# Antibody substitutions against a cold-shock domain protein

Our target was a cold-shock domain (CSD) protein from Sphingobacteriaceae, possibly just one domain of it. The site was a patch of aromatic side chains on its strands, bordered by loops.

Target sequence: MYTGVIKWYNPIRGFGFIAPDGGKEMVYADNQKLIGIYRRSLVVGTKVRFDLEQGQVGCQATNIVVLNMGFD

Starting antibody Fv: VH: QVQLVQSGAEVKKPGASVKVSCKAFGYTSTEYFIHWVRQAPGQGLEWVGWIFIYLGLPRYAQKFQGRVTMTRDTSISTAYMELSRLRSDDTAVYYCARLPLKGDDDPESWGQGTMVTVSS VL: DIQMTQSPSSVSASVGDRVTIACQASQYISNSLNWYQQRPGKAPQLLIYAASNLESGVPSRFSGSGSGTDFTLTINSLQPEDFATYYCQQSKIVPFTFGGGTKLEIK

A model of the two together, with the target as the first chain:
């Protein structure tokens, strides 16, 4: 279980990159791996929790959960 | 039409470095991947790595980790691959390519290849 | 790394023949497999992506099938321009490894 912040996201193409906490390499994030948030637009700075898997573009995020949903 | 044009052939001695460029034409955004693939004479294809151009974010095959650096300059639409501490078995044609990825309808494109020869 | 085993390593065939090339992955890759054609002295060109989808502009005599670990490229009614080397490539897990190639030669 890892945490991080959305660094870049393109809602039209449906993917982005997470900057993991602790200075680890950025991780590819497919929007189809999001849990619980169906129509929410991800923005740069969104905090997330996630697991790692090996995927189509290498090491990537899965079971992605948005943290601190929509406050402020 | 998208096109990839690579820098010219290089002859290097063992221990040196080489930097190959790959200039992209006909692209409308920087949100794409450039793959690097090499082919030793008479041999098959070997994936070296990719770089996501917008972020300058690379991934390398473990075999090349620590010797390869992939960068880009979006102001001139150019990707680079630098390979250091060259050995004779690095002799190969090095290709850059834009390959289809999930949900991406950008056309496939390959550079013409850059021959890198490593000899004493 | 996922190892990709292609067979045969070479094939001799005539114009008009049907040729089948096999590719086997060392672990499950679902349908994340591409096929490339490479003519002598040229860069590779994508033929098939996601195991069975023809790339734009590729003739319908090319077809791909398979899922999981076993994949097949079929070329129906060979044409003179089809004599080349063919590579499979898995696109599921970095590094995106290639098969060893199958050289298709004129008989």
């Amino acid at each position: 279980m890892y945490t991080g912040v959305i660094k870049w996201y393109n809602p039209i193409r449906g993917f982005g990159f997470i900057a993991p906490d602790g200075g680890k390499e950025m991780v590819y994030a497919d929007n189809q791996k999001l849990i619980g948030i169906y129509r929410r637009s991800l923005v740069v700075g969104t905090k997330v929790r996630f697991d790692l898997e090996q995927g189509q573009v290498g090491c990537q995020a899965t079971n992605i959960v948005v943290l601190n949903m929509g406050f402020d | 039409q998208v096109q990839l044009v690579q820098s010219g052939a290089e002859v290097k001695k063992p221990g040196a470095s080489v930097k190959v460029s790959c200039k992209a034409f006909g692209y409308t955004s920087t949100e794409y991947f450039i793959h690097w693939v090499r082919q030793a004479p008479g041999q098959g294809l070997e994936w070296v790595g990719w770089i996501f151009i917008y972020l300058g974010l690379p991934r390398y095959a473990q075999k090349f980790q620590g010797r390869v650096t992939m960068t880009r300059d979006t102001s001139i639409s150019t990707a680079y691959m630098e390979l250091s501490r060259l050995r004779s078995d690095d002799t190969a044609v090095y290709y850059c390519a834009r390959l289809p990825l999930k949900g991406d309808d950008d056309p496939e494109s390959w550079g013409q290849g850059t021959m890198v020869t490593v000899s004493s | 790394d996922i190892q990709m085993t292609q067979s045969p390593s070479s094939v001799s065939a005539s114009v008009g023949d049907r040729v089948t090339i096999a590719c086997q992955a060392s672990q499950y890759i679902s349908n994340s497999l591409n096929w490339y054609q490479q003519r002598p002295g040229k860069a590779p060109q994508l033929l098939i992506y996601a195991a069975s989808n023809l790339e734009s502009g590729v003739p319908s005599r090319f077809s791909g099938s398979g899922s999981g670990t076993d994949f097949t490229l079929t070329i129906n009614s060979l044409q003179p321009e089809d004599f080349a080397t063919y590579y499979c490539q898995q696109s599921k897990i970095v590094p995106f490894t290639f098969g060893g190639g199958t050289k298709l030669e004129i008989k």

H: and L: mark the antibody's heavy and light chains, each numbered sequentially, and residues without a prefix belong to the target. Every structure was generated by a model, and every effect on binding was predicted from those structures, not measured.

At the start, H:F33, H:F52, H:Y54, H:L55 and H:L57 covered the aromatic patch of W8, F15 and F17. Charged residues paired with R13, E25 and D30, while CDR-L3 lay along Q54 to G58. We compared each mutant with the parent, meaning the best design up to that point.

## H:L57→Y

We began in CDR-H2 with H:L57→Y, and the predicted effect was neutral. Leucine had rested against F17 and M26. Tyrosine kept both contacts and added a hydrogen bond to the M26 backbone, while V57 traded L:F96 for L:V94 as a partner. The extra bond brought no net benefit, so leucine stayed.

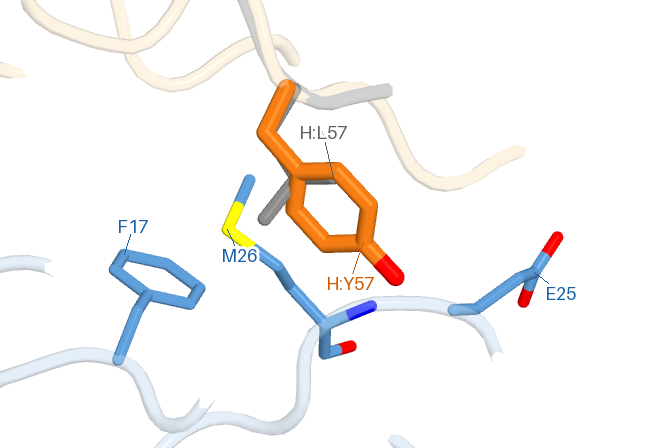
H:L57→Y beside F17, E25 and M26, with the old side chain gray, the new one orange and target residues blue. In every panel, a dashed line is a polar contact in that particular model; the text counts only contacts that most of the models share.

## H:Y32→Q and H:F33→Y

With H:Y32→Q and H:F33→Y in CDR-H1, the antibody was less likely to bind, by the model. H:Y32 had only grazed R13, whereas H:F33 had pressed against F15 and F17. The mutant could not be placed reliably. A hydroxyl may have been unwelcome among those rings, but we could not separate the two substitutions.

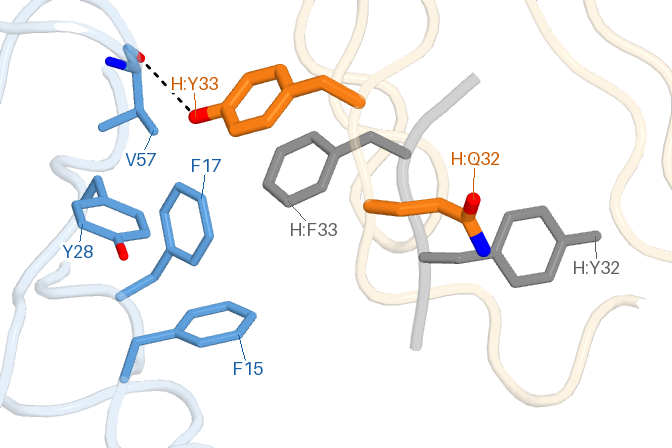
H:Y32→Q and H:F33→Y with F15, F17, Y28 and V57.

## H:L57→R

H:L57→R was expected to give a weaker binder. No dependable structure emerged to show what became of leucine's contacts with F17 and M26. Since tyrosine had been tolerated, charge on this greasy surface seemed a likelier problem than size.

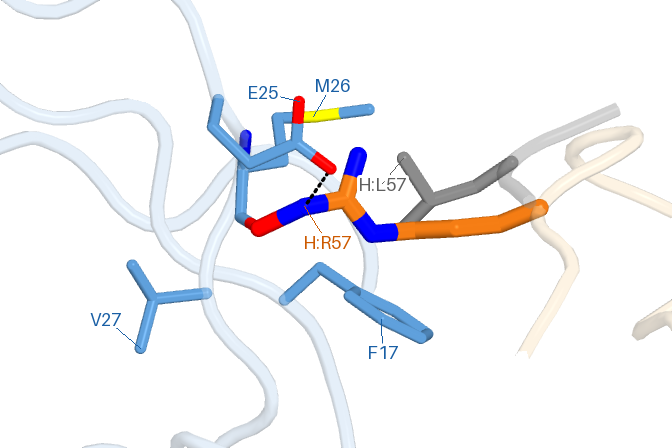
H:L57→R near F17, E25, M26 and V27.

## H:Y54→M and L:K92→L

The predicted effect of H:Y54→M with L:K92→L was negative. In the parent, the CDR-H2 tyrosine leaned on W8, and the CDR-L3 lysine made a backbone-to-backbone hydrogen bond with Q56. Leucine could in principle make that bond too, but the mutant's placement was uncertain, and the loss went unexplained.

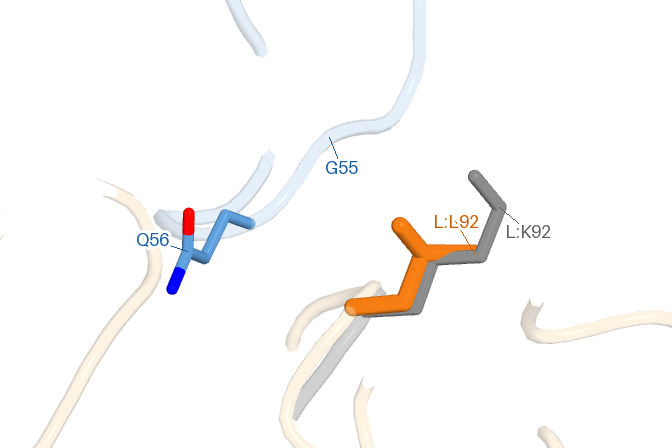
L:K92→L near G55 and Q56, with the mutant laid onto the parent's pose.

## H:E31→Y and L:K92→N

Pairing H:E31→Y with L:K92→N made binding less likely, by the model. H:E31, in CDR-H1, had touched W8 and hydrogen-bonded to N10, with a backbone hydrogen bond to R13 as well. L:K92 had held the Q56 backbone. A bulky ring may have fitted poorly in the polar corner by N10, though we had no trustworthy structure to check.

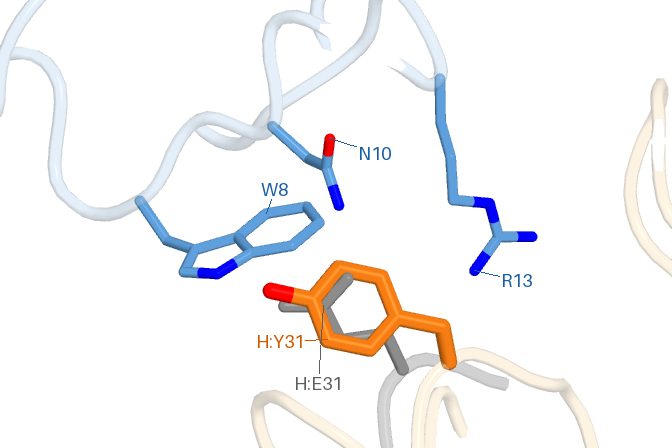
H:E31→Y beside W8, N10 and R13, overlaid on the parent's pose.

## L:S91→I

L:S91→I left predicted binding about where it was. Serine and isoleucine alike only brushed Q56, so this CDR-L3 position apparently offered a larger hydrophobic group little to cover. Serine was retained.

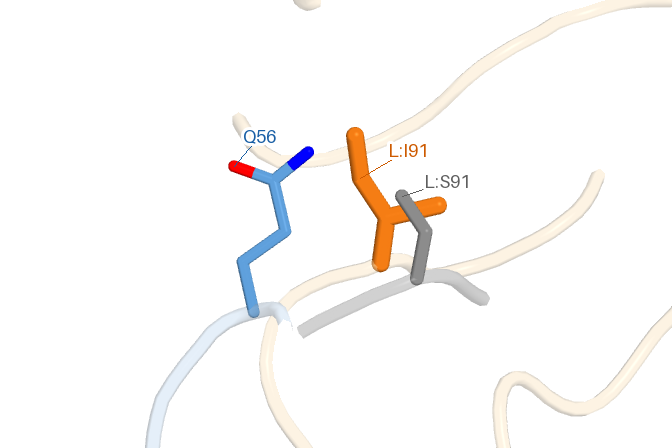
L:S91→I next to Q56.

## H:F33→P

For H:F33→P, the predicted effect was negative. The substitution removed the ring that had sat against F15 and F17, and the model found no convincing arrangement for the complex. Proline also restricts the backbone, so lost packing, a distorted CDR-H1 or both could have been responsible.

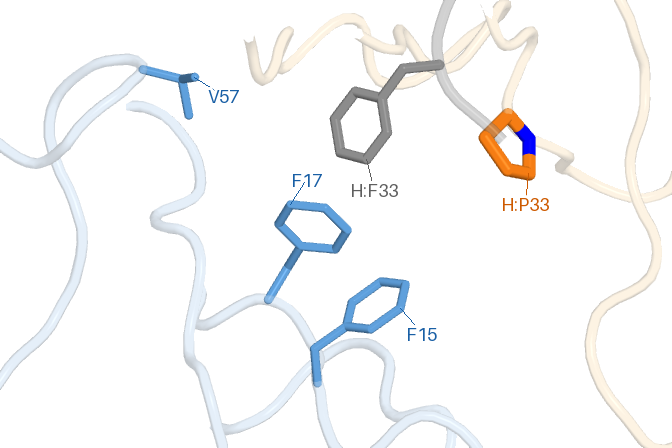
H:F33→P with F15, F17 and V57.

## L:V94→L

L:V94→L, in CDR-L3, was expected to make a far stronger binder. Valine had reached only G58. Leucine lay across Q56, V57 and G58, and its backbone hydrogen-bonded to that of G55. Elsewhere, H:W50 gained a hydrogen bond to the V57 backbone and H:R59 packed against E25, although L:F96 lost its contact with V57.

Why so much from one carbon? Glycines leave a loop's backbone accessible, and the longer side chain probably settled against this one in a way that also aligned the hydrogen bonds. This mutant became the parent.

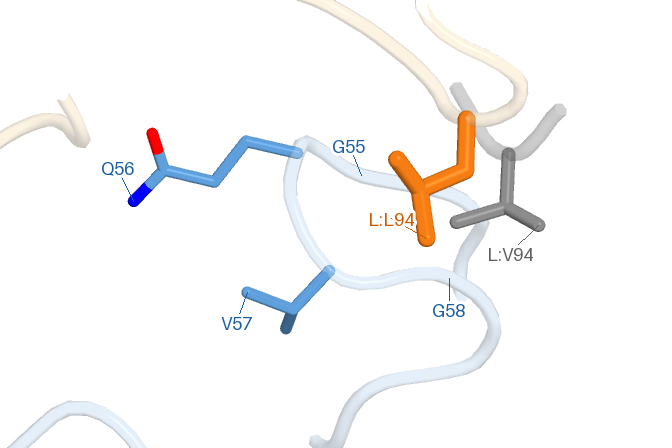
L:V94→L along G55, Q56, V57 and G58.

## H:E31→D and H:P58→T

Together, H:E31→D and H:P58→T had a positive predicted effect. Aspartate gave up a hydrogen bond that glutamate made to W8 in this parent, but kept the packing there and the bonds to N10 and R13. It also added a salt bridge with R13. In CDR-H2, proline had scarcely met E25, and threonine made no lasting contact.

Meanwhile, L:I93 picked up G55, H:L55 left M26, and H:R59 stopped packing against E25. The shorter acid may have been better placed for R13, but replacing proline could also have relaxed CDR-H2. Both substitutions were carried forward.

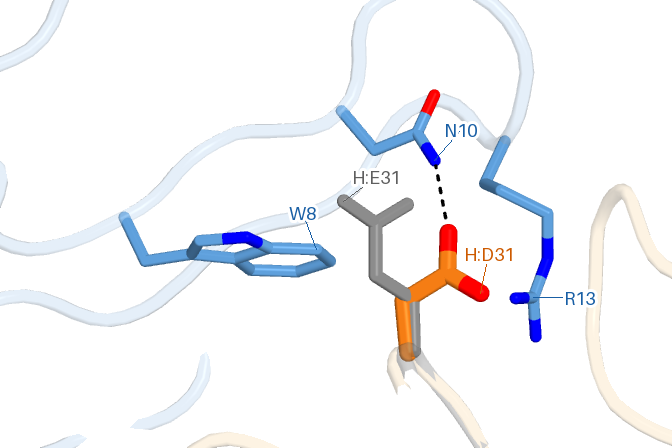
H:E31→D among W8, N10 and R13.

## L:K92→Q

By the model, L:K92→Q was about as likely to bind as its parent. The bond to Q56 survived, as one between backbones reasonably would. New contacts from H:D31 to R13 and from H:L55 to W8 made no evident difference, and lysine stayed.

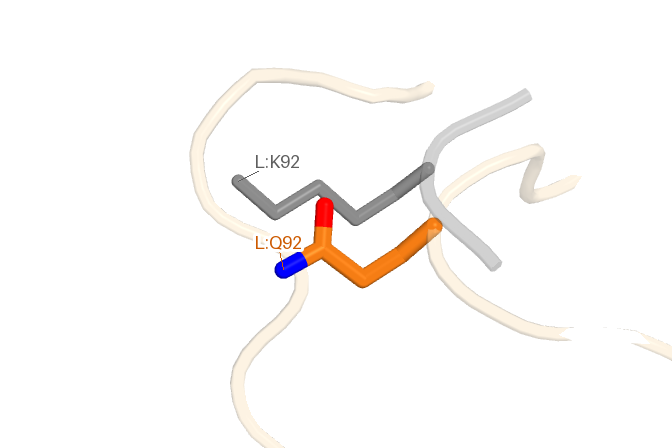
L:K92→Q, with no target residue near enough to draw.

## H:Y54→W

Enlarging the ring with H:Y54→W had a neutral predicted effect. Tryptophan rested on W8 just as tyrosine had. H:D31 gained packing with R13, and H:L101 in CDR-H3 gained contact with Y28 and a backbone hydrogen bond to Q56. Those additions were not enough to displace the parent.

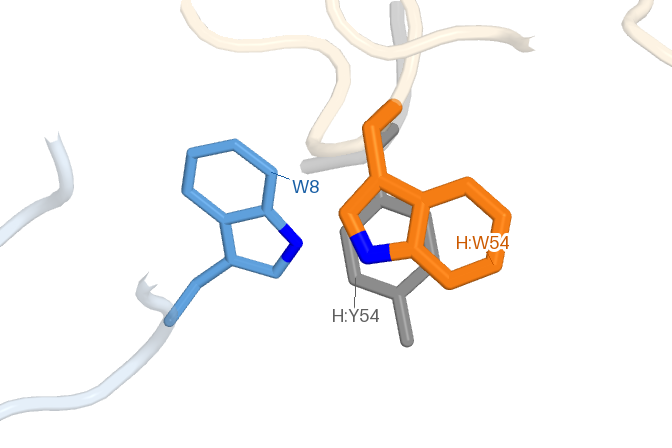
H:Y54→W against W8.

## H:L57→F and L:I93→K

The mutant carrying H:L57→F and L:I93→K was expected to be a weaker binder. Phenylalanine still met F17 and M26, lysine in CDR-L3 still met Q54 and G55, and H:L55 gained W8. The contacts therefore did not explain the decline, and neither substitution was tested alone.

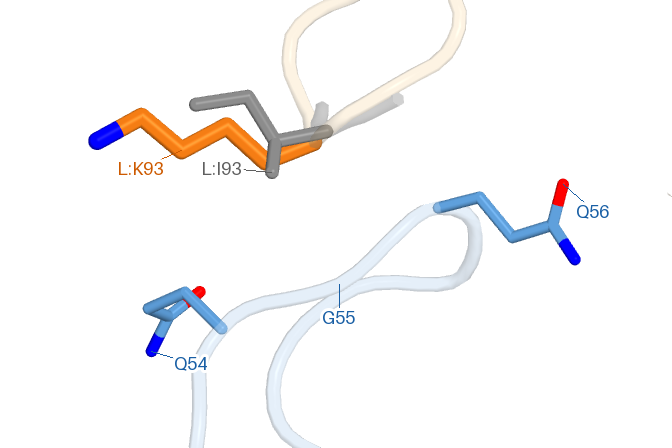
L:I93→K alongside Q54, G55 and Q56.

## H:R59→L

H:R59→L, in CDR-H2, lowered the modelled likelihood of binding. In this parent, arginine only skimmed V57 and C59. Leucine similarly skimmed V57 and G58, while H:L101 gained Y28. That told us little. In the starting structure, however, arginine had formed a salt bridge with E25 and a hydrogen bond to the M26 backbone, so losing the capacity for both may have mattered.

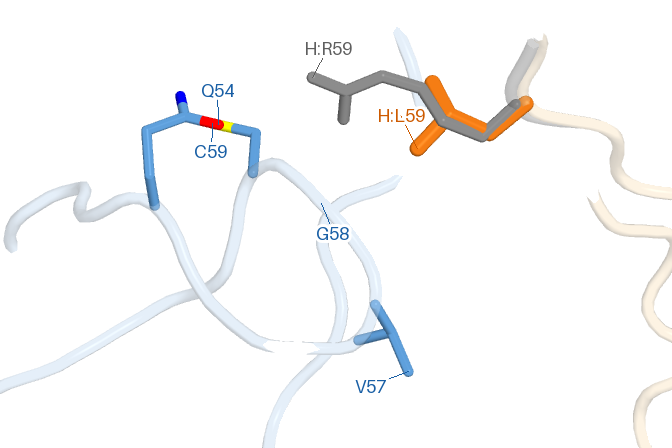
H:R59→L near Q54, V57, G58 and C59.

## L:K92→N

On its own, L:K92→N made essentially no predicted difference and was not kept. The backbone bond to Q56 persisted, H:L55 gained W8, and L:I93 lost G55. This cast suspicion on H:E31→Y in the earlier pair, although the parent had changed since then.

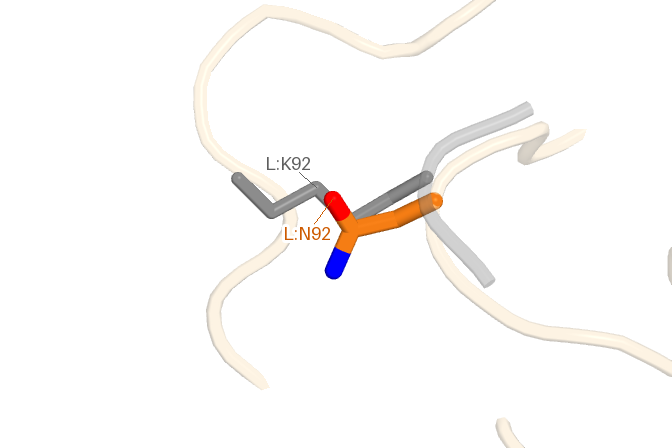
L:K92→N, with no target residue within drawing range.

## H:F33→I and H:F52→W

The predicted effect of H:F33→I plus H:F52→W was strongly negative. Both phenylalanines had covered F15 and F17, with H:F33 also reaching V57 and H:F52 reaching W8. The mutant had no reliable placement. Removing one ring while enlarging its neighbour plausibly spoiled the central fit, though either change might have dominated.

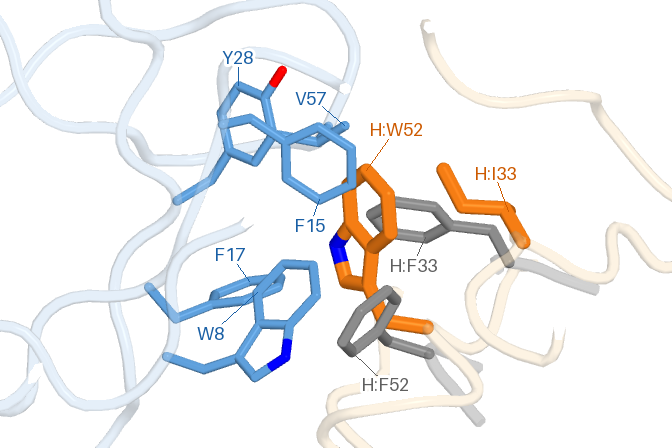
H:F33→I and H:F52→W on the parent's pose, with W8, F15, F17, Y28 and V57.

## H:Y54→E

With H:Y54→E, the antibody was more likely to bind, by the model. Glutamate kept the contact with W8, so a ring was not required here. New packing appeared between H:D31 and R13, H:L55 and W8, and H:L101 and Y28.

Each of those contacts had also appeared in a neutral mutant, so they were an incomplete explanation. Perhaps glutamate's carbon chain could lie against W8 while its charge stayed in water. This mutant became the parent.

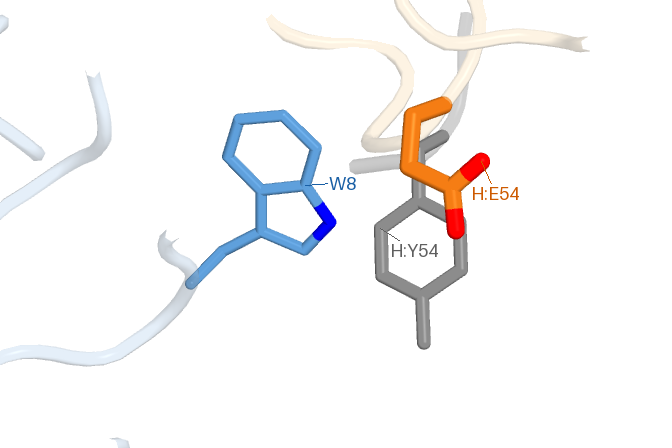
H:Y54→E beside W8.

## L:L94→H

A far weaker binder was expected from L:L94→H. Histidine preserved the backbone bond to G55 and the contacts with V57 and G58, but no longer packed against Q56. H:L101 also lost Y28, and L:I93 lost G55. A flat, polar ring presumably matched this loop less well than leucine, which stayed.

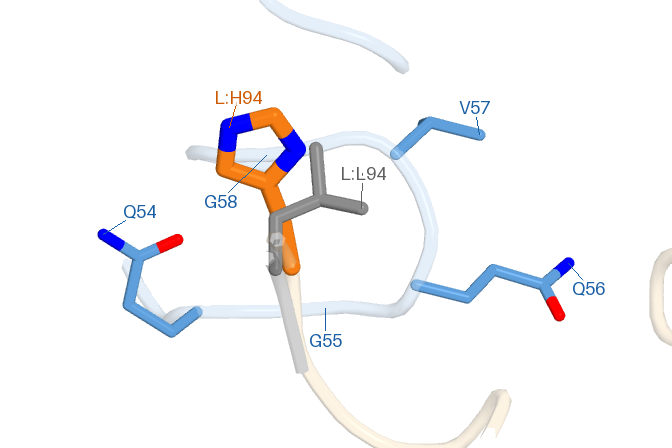
L:L94→H along the stretch from Q54 to G58.

## The design with H:E31→D, H:Y54→E, H:P58→T and L:V94→L

The best design overall carried these four substitutions. It was expected to be a far stronger binder than the start, and its interface was modelled with confidence.

Final sequence: VH: QVQLVQSGAEVKKPGASVKVSCKAFGYTSTDYFIHWVRQAPGQGLEWVGWIFIELGLTRYAQKFQGRVTMTRDTSISTAYMELSRLRSDDTAVYYCARLPLKGDDDPESWGQGTMVTVSS VL: DIQMTQSPSSVSASVGDRVTIACQASQYISNSLNWYQQRPGKAPQLLIYAASNLESGVPSRFSGSGSGTDFTLTINSLQPEDFATYYCQQSKILPFTFGGGTKLEIK

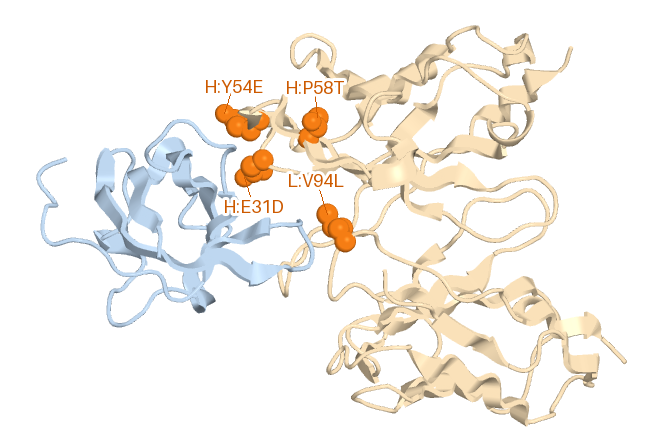
The whole final complex, with the target pale blue, the antibody pale orange and side chains that differ from the start as orange spheres.

So what did this target want? Over W8, F15 and F17, the predictions favored a hydrophobic cover, with phenylalanines at H:33 and H:52 flanked by leucines at H:55 and H:57. Against the G55 to G58 loop, they favored leucine at L:94 far above valine or histidine, supported by H:W50 and the backbone of L:92, where lysine, glutamine and asparagine all served.

Around that core, they favored glutamate at H:54 and arginine at H:59, facing E25. In the best design, R13 was met by aspartates at H:31, H:104 and H:106, although the benefit of H:D31 was seen only together with H:T58.

The predictions argued against disturbing the central phenylalanines, placing arginine at H:57, or swapping the H:59 arginine for leucine. Larger side chains at H:54, H:57 and L:91 brought no predicted gain, even when they came with extra contacts.